The target is 5-formyltetrahydrofolate cyclo-ligase from an Actinomycetota bacterium.

Target sequence: MTPNKSVLRETAKIRRTKRTSSPPTPELIEYLKIKYPNQSKIGCYLNKMGEVSTKELISELASSYQLYGPTVQGQTLIWRKIDNSFQLGPFQIPEPTSEITIEASSLQCFILPALAVDLNGTRLGFGAGYFDRNLMNVQAEKIVLVHEEDVLTYIPQEPHDVSIDLIATESRLIKTNNQTVHN

Starting minibinder sequence: NIEKEKALIYLNYGRVDAPGQFNTMIEDYEEMKAKGEGLSAEEIQAIIDTLKELKVATDEALKEAIEAVEAL

A model of the two together, with the target as the first chain:
């Protein structure tokens, strides 16, 4: 019997309460610098407790790229430029404070959170669908950060779920569709 | 300079991230105390008080580090 997404979310949330956040593998920064020219526009989440930490990643990438962070506003998702000014938003998630925003379709790469992901690129989010709606018609590369234990064998896919191209864990990069990126 | 900018982003992010993490832990222990299972209320309150002290100390340390970087 294949568990439904609600069961998978609850199981993943329990795992999150039992760990300390780690940054992603340093190989991710190397990957980005090879693939994306300087000043490319990259969307990157700011982590909540239990997610892969983006503090180190953001500080390293900000000198090379124009970074934008997601902010939830009602039912919409707004990408705000990341500079050195932050505030603590709802649900204890850091937010950028810049008034400079960008449309998701203008970002060249996305670094996204998840509760879990599978090797086919199915992402398990928190259930509210903010990224799925915002990114539905956006073709840019989608990279998800998860801890290794949250790479699952199977997650039920629904229509309009955002598909993941690359998984970065604390240990490695994994190209989805049963390929592992080691370089 | 680039290294100063990196350091300021790291520290300013950390200064809002750290209290968010402490708040989450405090909320979890407050819920545990309200449910009355496991540790005694006094033991849980001692943990909460320690987390509040660490939250303040962490904020002060990060503020000092930011000021030191800004002065470079």
């Amino acid at each position: 019997m294949t568990p439904n997404k609600s069961v998978l979310r609850e199981t993943a949330k329990i795992r999150r309460t039992k760990r300390t956040s780690s940054p992603p593998t340093p190989e991710l920064i190397e990957y980005l610098k090879i693939k994306y020219p300087n000043q490319s526009k990259i969307g990157c989440y700011l982590n909540k407790m239990g997610e892969v930490s983006t503090k180190e990643l953001i500080s390293e990438l900000a000198s090379s790229y124009q970074l934008y962070g997601p902010t939830v506003q009602g039912q919409t998702l707004i990408w705000r430029k990341i500079d050195n000014s932050f505030q603590l938003g709802p649900f204890q998630i850091p937010e950028p404070t810049s008034e400079i925003t960008i449309e998701a379709s203008s970002l060249q790469c996305f670094i996204l959170p998840a509760l879990a992901v599978d090797l086919n690129g199915t992402r398990l989010g928190f259930g509210a669908g903010y990224f799925d709606r915002n990114l539905m018609n956006v073709q840019a590369e989608k990279i998800v950060l998860v801890h290794e234990e949250d790479v699952l064998t199977y997650i039920p896919q629904e229509p309009h779920d955002v598909s993941i191209d690359l998984i970065a864990t604390e240990s490695r990069l994994i190209k989805t569709n049963n390929q592992t990126v080691h370089n | 300079n680039i290294e100063k900018e990196k350091a300021l982003i790291y520290l300013n992010y950390g200064r809002v991230d750290a209290p968010g993490q402490f708040n989450t832990m405090i909320e979890d222990y407050e819920e545990m105390k309200a449910k009355g299972e496991g540790l005694s209320a006094e033991e849980i309150q001692a943990i909460i008080d320690t987390l509040k002290e660490l939250k303040v100390a962490t904020d002060e340390a990060l503020k000092e580090a930011i000021e030191a970087v800004e002065a470079l």

Every structure and every effect on binding described here is inferred by computation, and none has been measured.

## Round 1: Y13R

The substitution Y13R, in the binder's first helix, is predicted to be very harmful. In the starting design, which is the initial reference, Tyr13 packs against the target's Leu46, Thr54, Lys55, Ile58, Phe86 and Pro94. It also forms hydrogen bonds with Thr54 and with Asn47, including the Asn47 backbone.

With arginine, the binder cannot be placed reliably on the target. The site appears to suit a flat aromatic ring with a polar tip. Arginine can donate hydrogen bonds, but it probably fills this space poorly, and it brings a positive charge near the target's Lys55.

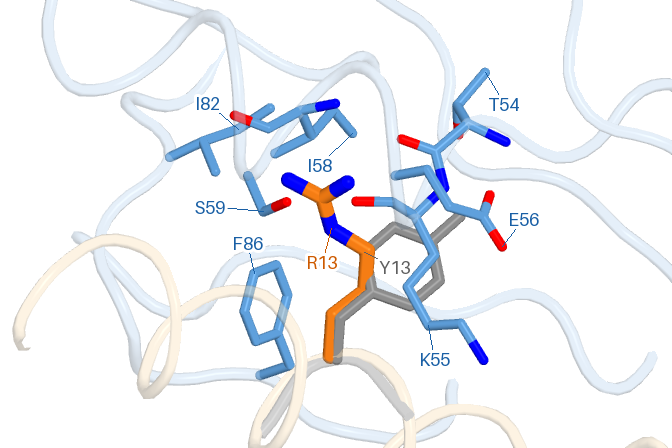
Y13R overlaid on the earlier pose near the target's Thr54, Lys55, Ile58 and Phe86, with the old side chain gray, the new one orange and target residues blue. Dashes in these pictures mark polar contacts in a single prediction; the text follows the consensus of the predictions, so the two can differ.

## Round 2: M25F

With M25F, also in the first helix, predicted affinity is much lower. The binder's Met25 rests against Met49 in a target loop, and the phenylalanine variant has no dependable bound arrangement. Both side chains are hydrophobic, so shape is the likelier problem: a rigid ring may not fit where a flexible methionine does.

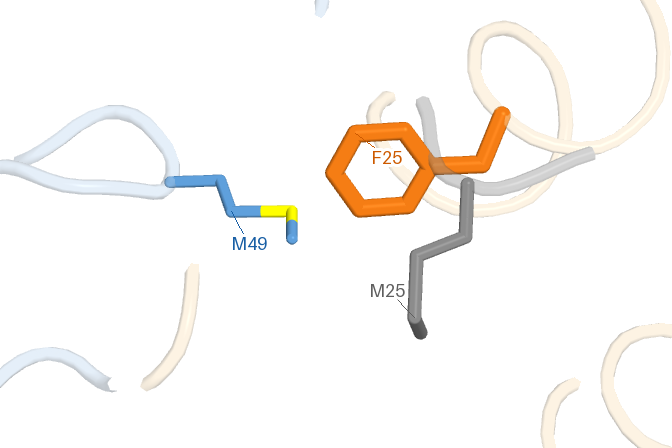
M25F superimposed on the earlier pose, with the target's Met49.

## Round 3: I9M

I9M is predicted to be harmless but brings no clear gain, so the reference keeps isoleucine. From the first helix, the binder's Ile9 packs against the target's Ser59, Asn84 and Phe86. The longer methionine keeps Ser59 and Phe86, gives up Asn84, and reaches Ile58, Ala62 and Asp83.

Elsewhere, the binder's Lys6 adds packing to its salt bridge with the target's Glu60. However, the binder's Tyr13 loses its hydrogen bond and packing with Thr54, and its Gln21 leaves Met49. The gains and losses plausibly cancel.

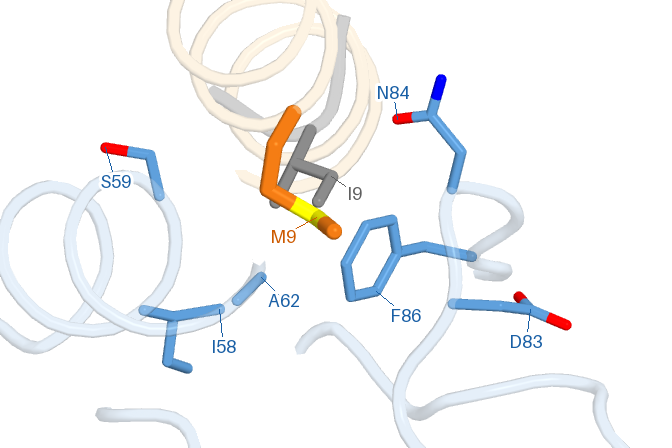
I9M among the target's Ile58, Ser59, Ala62, Asp83, Asn84 and Phe86.

## Round 4: I2V, L8I and D17R

Together, I2V, L8I and D17R have an essentially neutral predicted effect, and none is retained. All lie in the first helix. Val2 only grazes the target's Ser63, as Ile2 does, while Ile8 packs against the target's Asn84, which Leu8 merely brushes.

Arg17 keeps the contact of Asp17 with the target's Pro94 and adds a hydrogen bond to Asn47, but it places a positive charge close to Lys55. The binder's Tyr13 also loses contact with Pro94, and its Met25 with Met49. Repulsion and lost packing may offset the new interactions, although the individual contributions cannot be separated.

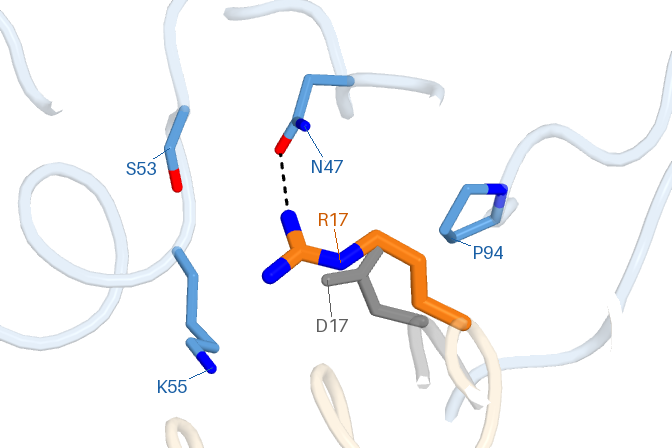
D17R with the target's Asn47, Ser53, Lys55 and Pro94.

## Round 5: I9Q, Y10F and Q21L

The predicted effect of I9Q, Y10F and Q21L in combination is strongly negative. In the reference, the binder's Ile9 lies against the target's Ser59, Asn84 and Phe86. Its Tyr10 lies along Lys55, Glu56 and Ser59 of a target helix, and its Gln21 meets Met49.

The variant's position on the target is too uncertain to read contacts from. Glutamine makes a hydrophobic packing position polar, phenylalanine removes a hydroxyl beside a polar surface, and leucine replaces an amide with a branched hydrocarbon. Any of these could contribute.

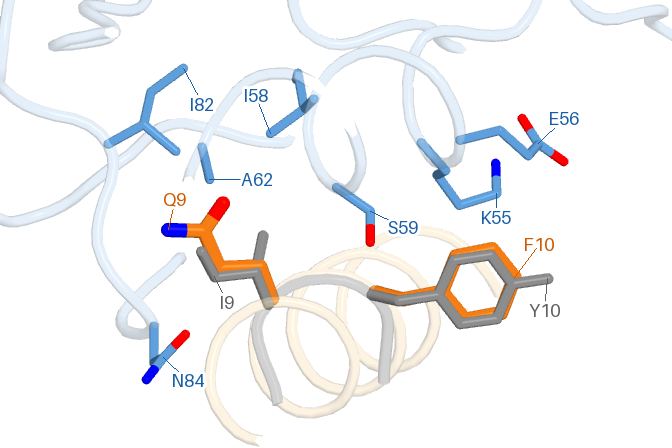
I9Q and Y10F near the target's Lys55, Glu56, Ile58, Ser59, Ala62 and Asn84.

## Round 6: N12V, G14L and G20F

Combining N12V, G14L and G20F in the first helix lowers predicted affinity sharply. The binder's Asn12 packs against the target's Asn84 and Phe86. Its Gly14 makes only glancing contact with Lys55, as does its Gly20 with Leu88 and Gln92.

No trustworthy complex emerges for the variant. A glycine facing the target may mark a spot with little room, so leucine or phenylalanine could crowd the interface. Valine also removes the polar amide of Asn12, and this round cannot distinguish these explanations.

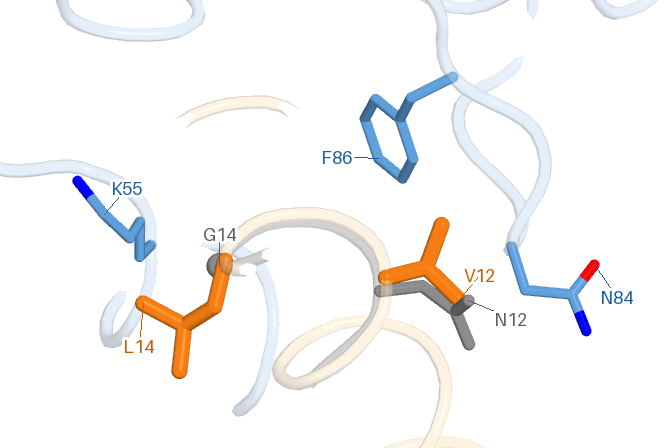
N12V and G14L with the target's Lys55, Asn84 and Phe86.

## Round 7: I2V

On its own, I2V is predicted to be severely harmful. The binder's Ile2 sits at the start of the first helix and scarcely reaches the target's Ser63, yet removing a single methylene leaves the binding mode unresolved. The contacts do not explain this. The same substitution is part of the neutral set in round 4, so the result may depend on context or reflect a fragile prediction.

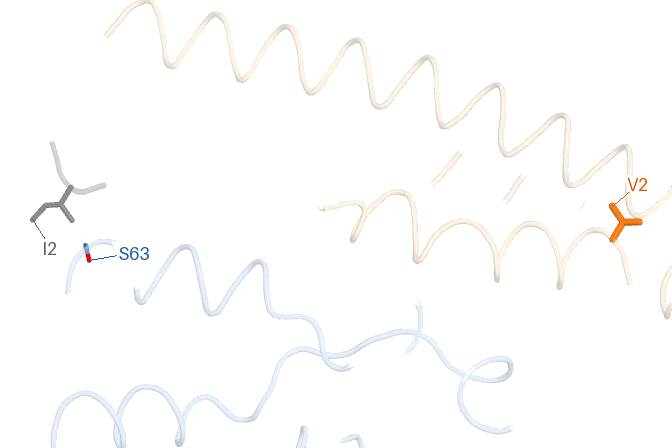
I2V laid over the earlier pose, beside the target's Ser63.

## Round 8: Y13G

Y13G has a large negative predicted effect. Glycine removes the ring that packs among the target's Leu46, Ile58, Phe86 and neighboring residues, along with the hydroxyl available to Asn47 and Thr54. It also tends to destabilize a helix.

As with arginine in round 1, no convincing complex forms in the model. That both a long, charged side chain and the absence of one fare badly suggests the site needs tyrosine's particular shape and chemistry.

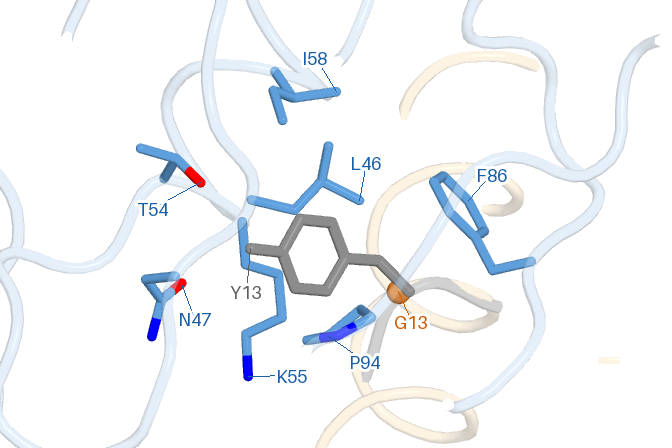
Y13G overlaid on the earlier pose, with the target's Leu46, Asn47, Thr54, Lys55, Ile58, Phe86 and Pro94.

## Round 9: L8N

Predicted affinity falls steeply with L8N. The binder's Leu8 has only marginal contact with the target's Asn84, which hardly accounts for the variant losing a well-defined placement. Isoleucine is tolerated here within the set in round 4, so a sizable hydrophobic side chain may be what matters, perhaps to support the binder's own fold.

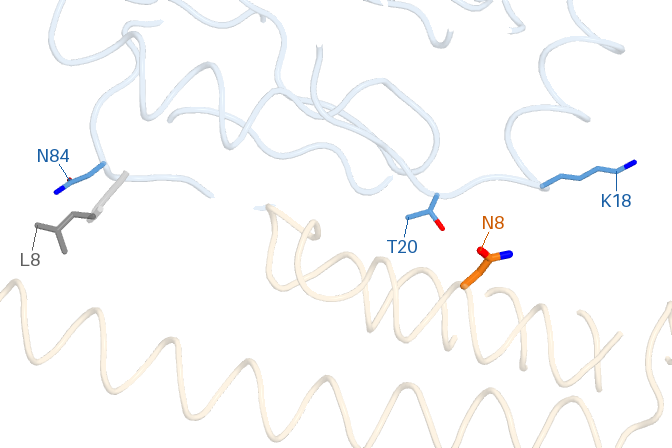
L8N superimposed on the earlier pose, near the target's Lys18, Thr20 and Asn84.

## Round 10: S40P

S40P is predicted to be helpful, and this variant becomes the reference. Position 40 lies in a binder loop, where neither serine nor proline makes persistent contact with the target, so the interface offers no direct explanation. Proline restricts backbone motion and might steady the connection between the helices.

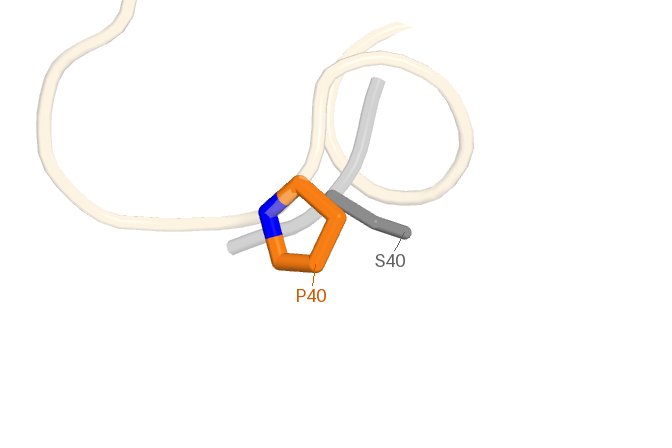
S40P in the binder, with no target residue near enough to be drawn.

## Round 11: Q21D

For Q21D, predicted affinity is far lower than for the new reference. The binder's Gln21 packs against the target's Met49, while the aspartate variant cannot be positioned with confidence. Aspartate is shorter and charged, which could make it a poorer neighbor for methionine in this sequence, but no reliable structure confirms that.

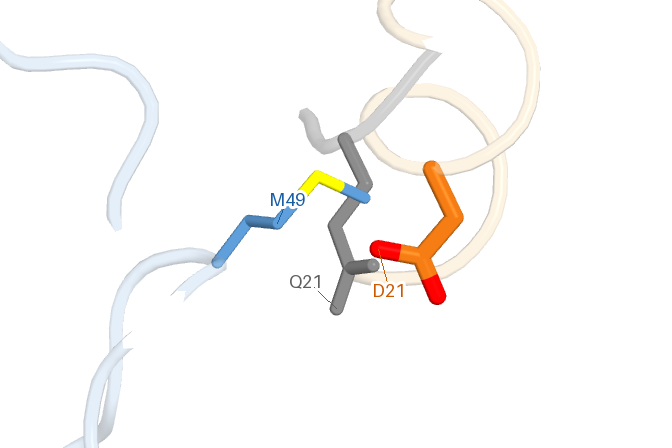
Q21D beside the target's Met49.

## Round 12: Q21D, A46E and E64A

Q21D with A46E and E64A is predicted to be highly harmful. The binder's Ala46 and Glu64 lie in its second helix and have no lasting contact with the target, so only position 21, beside the target's Met49, directly alters the interface. The bound arrangement is again uncertain. Q21D alone gives a similar result, so the other substitutions provide no evident rescue, and their own effects remain unknown.

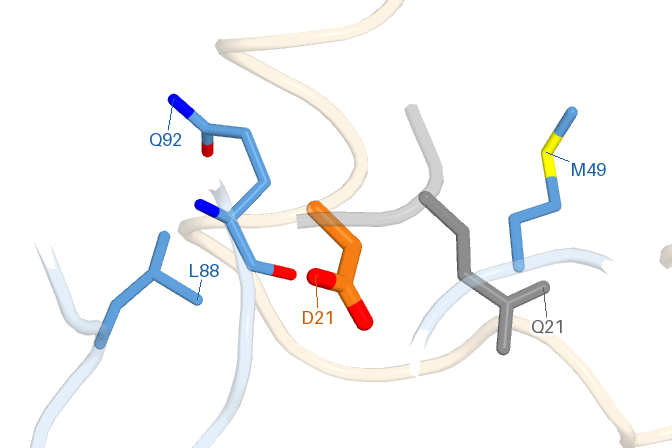
Q21D laid over the earlier pose, with the target's Met49, Leu88 and Gln92.

## Round 13: L8A

The predicted effect of L8A is heavily negative. Little is lost directly, since the binder's Leu8 only skims the target's Asn84, but the model no longer settles on a binding mode. Alanine favors helices, which makes poor helix propensity an unlikely common cause for this result and that of L8N. Both remove hydrophobic bulk, whereas the tolerated isoleucine preserves it.

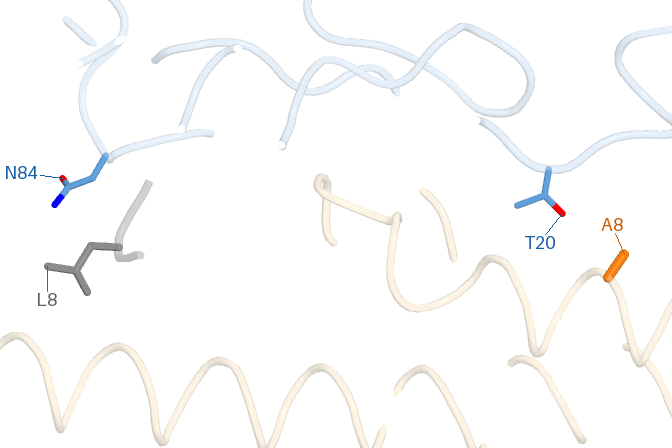
L8A overlaid on the earlier pose, near the target's Thr20 and Asn84.

## Round 14: Y10H

Y10H gives lower predicted affinity, and tyrosine stays. The binder's His10 packs against the same target residues as Tyr10, namely Lys55, Glu56 and Ser59, and its Asp17 settles more firmly against Pro94. The contact partners therefore do not explain the decline. The smaller histidine ring may cover this stretch of target helix less effectively.

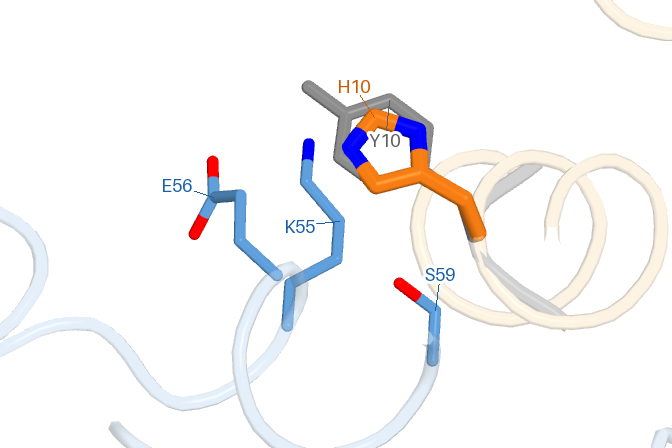
Y10H against the target's Lys55, Glu56 and Ser59.

## Round 15: P19E

P19E is predicted to be very helpful, and it joins S40P in the reference. The binder's Pro19 has no consistent contact with the target, whereas Glu19 packs against Leu88 on a target strand, presumably through the nonpolar part of its side chain.

The backbone may benefit too. Proline lacks the amide hydrogen needed for regular helical hydrogen bonding, so replacing it could stabilize the helix that carries the interface. Both effects may contribute, and no salt bridge to the target is involved.

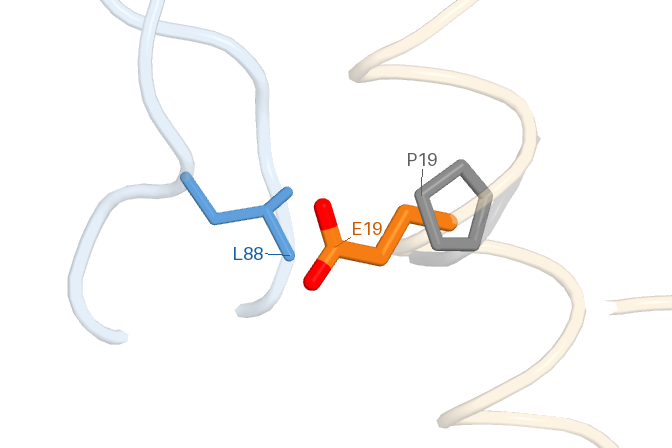
P19E next to the target's Leu88.

## Round 16: Q21R, T24N and M25I

Predicted affinity is about the same with Q21R, T24N and M25I, and the reference is unchanged. The binder's Gln21, Thr24 and Met25 all pack against the target's Met49. In the variant, Arg21 only brushes Asn47, Met49 and Gln92, Asn24 packs against Gln92 instead, and Ile25 has no stable target contact.

The binder's Asp17 gains packing against Pro94, while its Tyr13 loses both packing and a hydrogen bond with Thr54. Close contact with Met49 thus seems dispensable in this combination, which fits the idea that M25F suffers from the bulk of its ring.

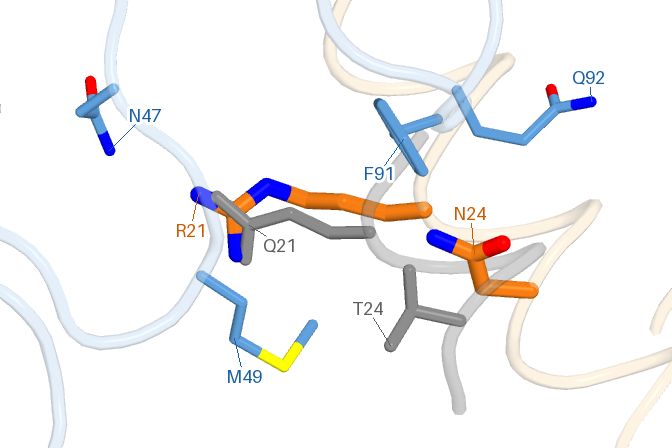
T24N and Q21R with the target's Asn47, Met49, Phe91 and Gln92.

## Round 17: I44L

I44L is predicted to be harmless, with no advantage that would carry it forward. Position 44 is in the binder's second helix, and neither residue engages the target steadily. Exchanging these similarly sized hydrophobic side chains probably leaves the fold much as it is.

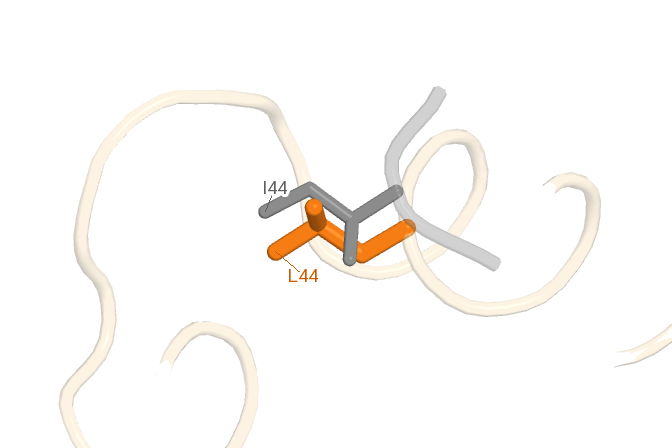
I44L in the binder, with no target residue within drawing range.

## Round 18: D17E, Q21D and E27M

With D17E, Q21D and E27M together, predicted affinity is higher, and all three enter the reference. The binder's Asp17 only lightly touches the target's Asn47 and Pro94. The longer Glu17 forms a hydrogen bond with Asn47 and a salt bridge with Lys55. Asp21 packs against the target's Met49 as Gln21 does, and Met27, like Glu27, just grazes Gln92.

Glu17 offers the clearest chemical explanation: it reaches Asn47 as arginine does in round 4, but with a charge complementary to Lys55. It is not tested alone, however, so the gain belongs to the set. Q21D is predicted to be very harmful in rounds 11 and 12, and its acceptance here suggests a dependence on other residues, which now also include Glu19.

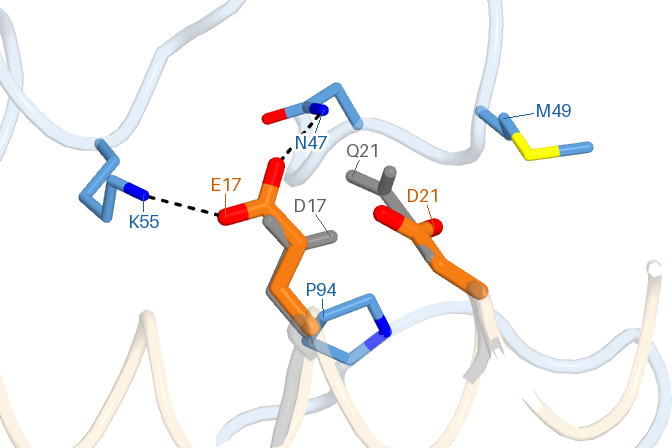
D17E and Q21D with the target's Asn47, Met49, Lys55 and Pro94.

## The final design

The best design carries D17E, P19E, Q21D, E27M and S40P. Its predicted affinity is much higher than that of the starting design, and its interface is modelled with confidence.

Final sequence: NIEKEKALIYLNYGRVEAEGDFNTMIMDYEEMKAKGEGLPAEEIQAIIDTLKELKVATDEALKEAIEAVEAL

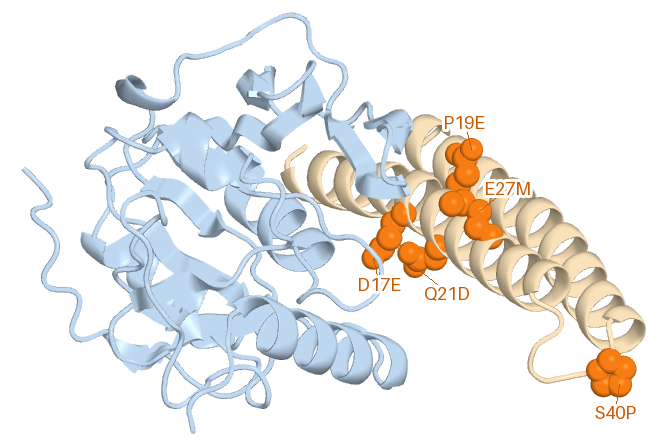
The whole final complex, with the target pale blue, the binder pale orange and the side chains that differ from the start as orange spheres.

## What this target wants from a binder

The predictions favor an interface carried by the binder's first helix and centered on Tyr13, which packs among the target's Leu46, Thr54, Lys55, Ile58 and Phe86 and hydrogen bonds to Asn47 and Thr54. Around it, they favor tyrosine over histidine at position 10 and a hydrophobic isoleucine or methionine at position 9. Glutamate is clearly preferred to proline at position 19, beside the target's Leu88. Glutamate also appears well suited to position 17, where it reaches Asn47 and Lys55, though that evidence comes from a combination.

Other modelled contacts support this center. The binder's Lys6 pairs with Glu60, its Asn12 bonds to the Asn84 backbone, its Val16 packs against Phe86, Gln87, Leu88 and Pro94, and its Asn23 bonds to Gln92. Binder positions 21, 24 and 25 meet Met49 and tolerate some change, depending on context.

The predictions argue against arginine or glycine at position 13, phenylalanine at 25, and small or polar residues at 8. More tentatively, they discourage bulk at Gly14 and Gly20, positive charge near the target's Lys55, and I2V or Q21D made in isolation. Away from the interface, they favor proline at loop position 40, possibly because it steadies the binder itself.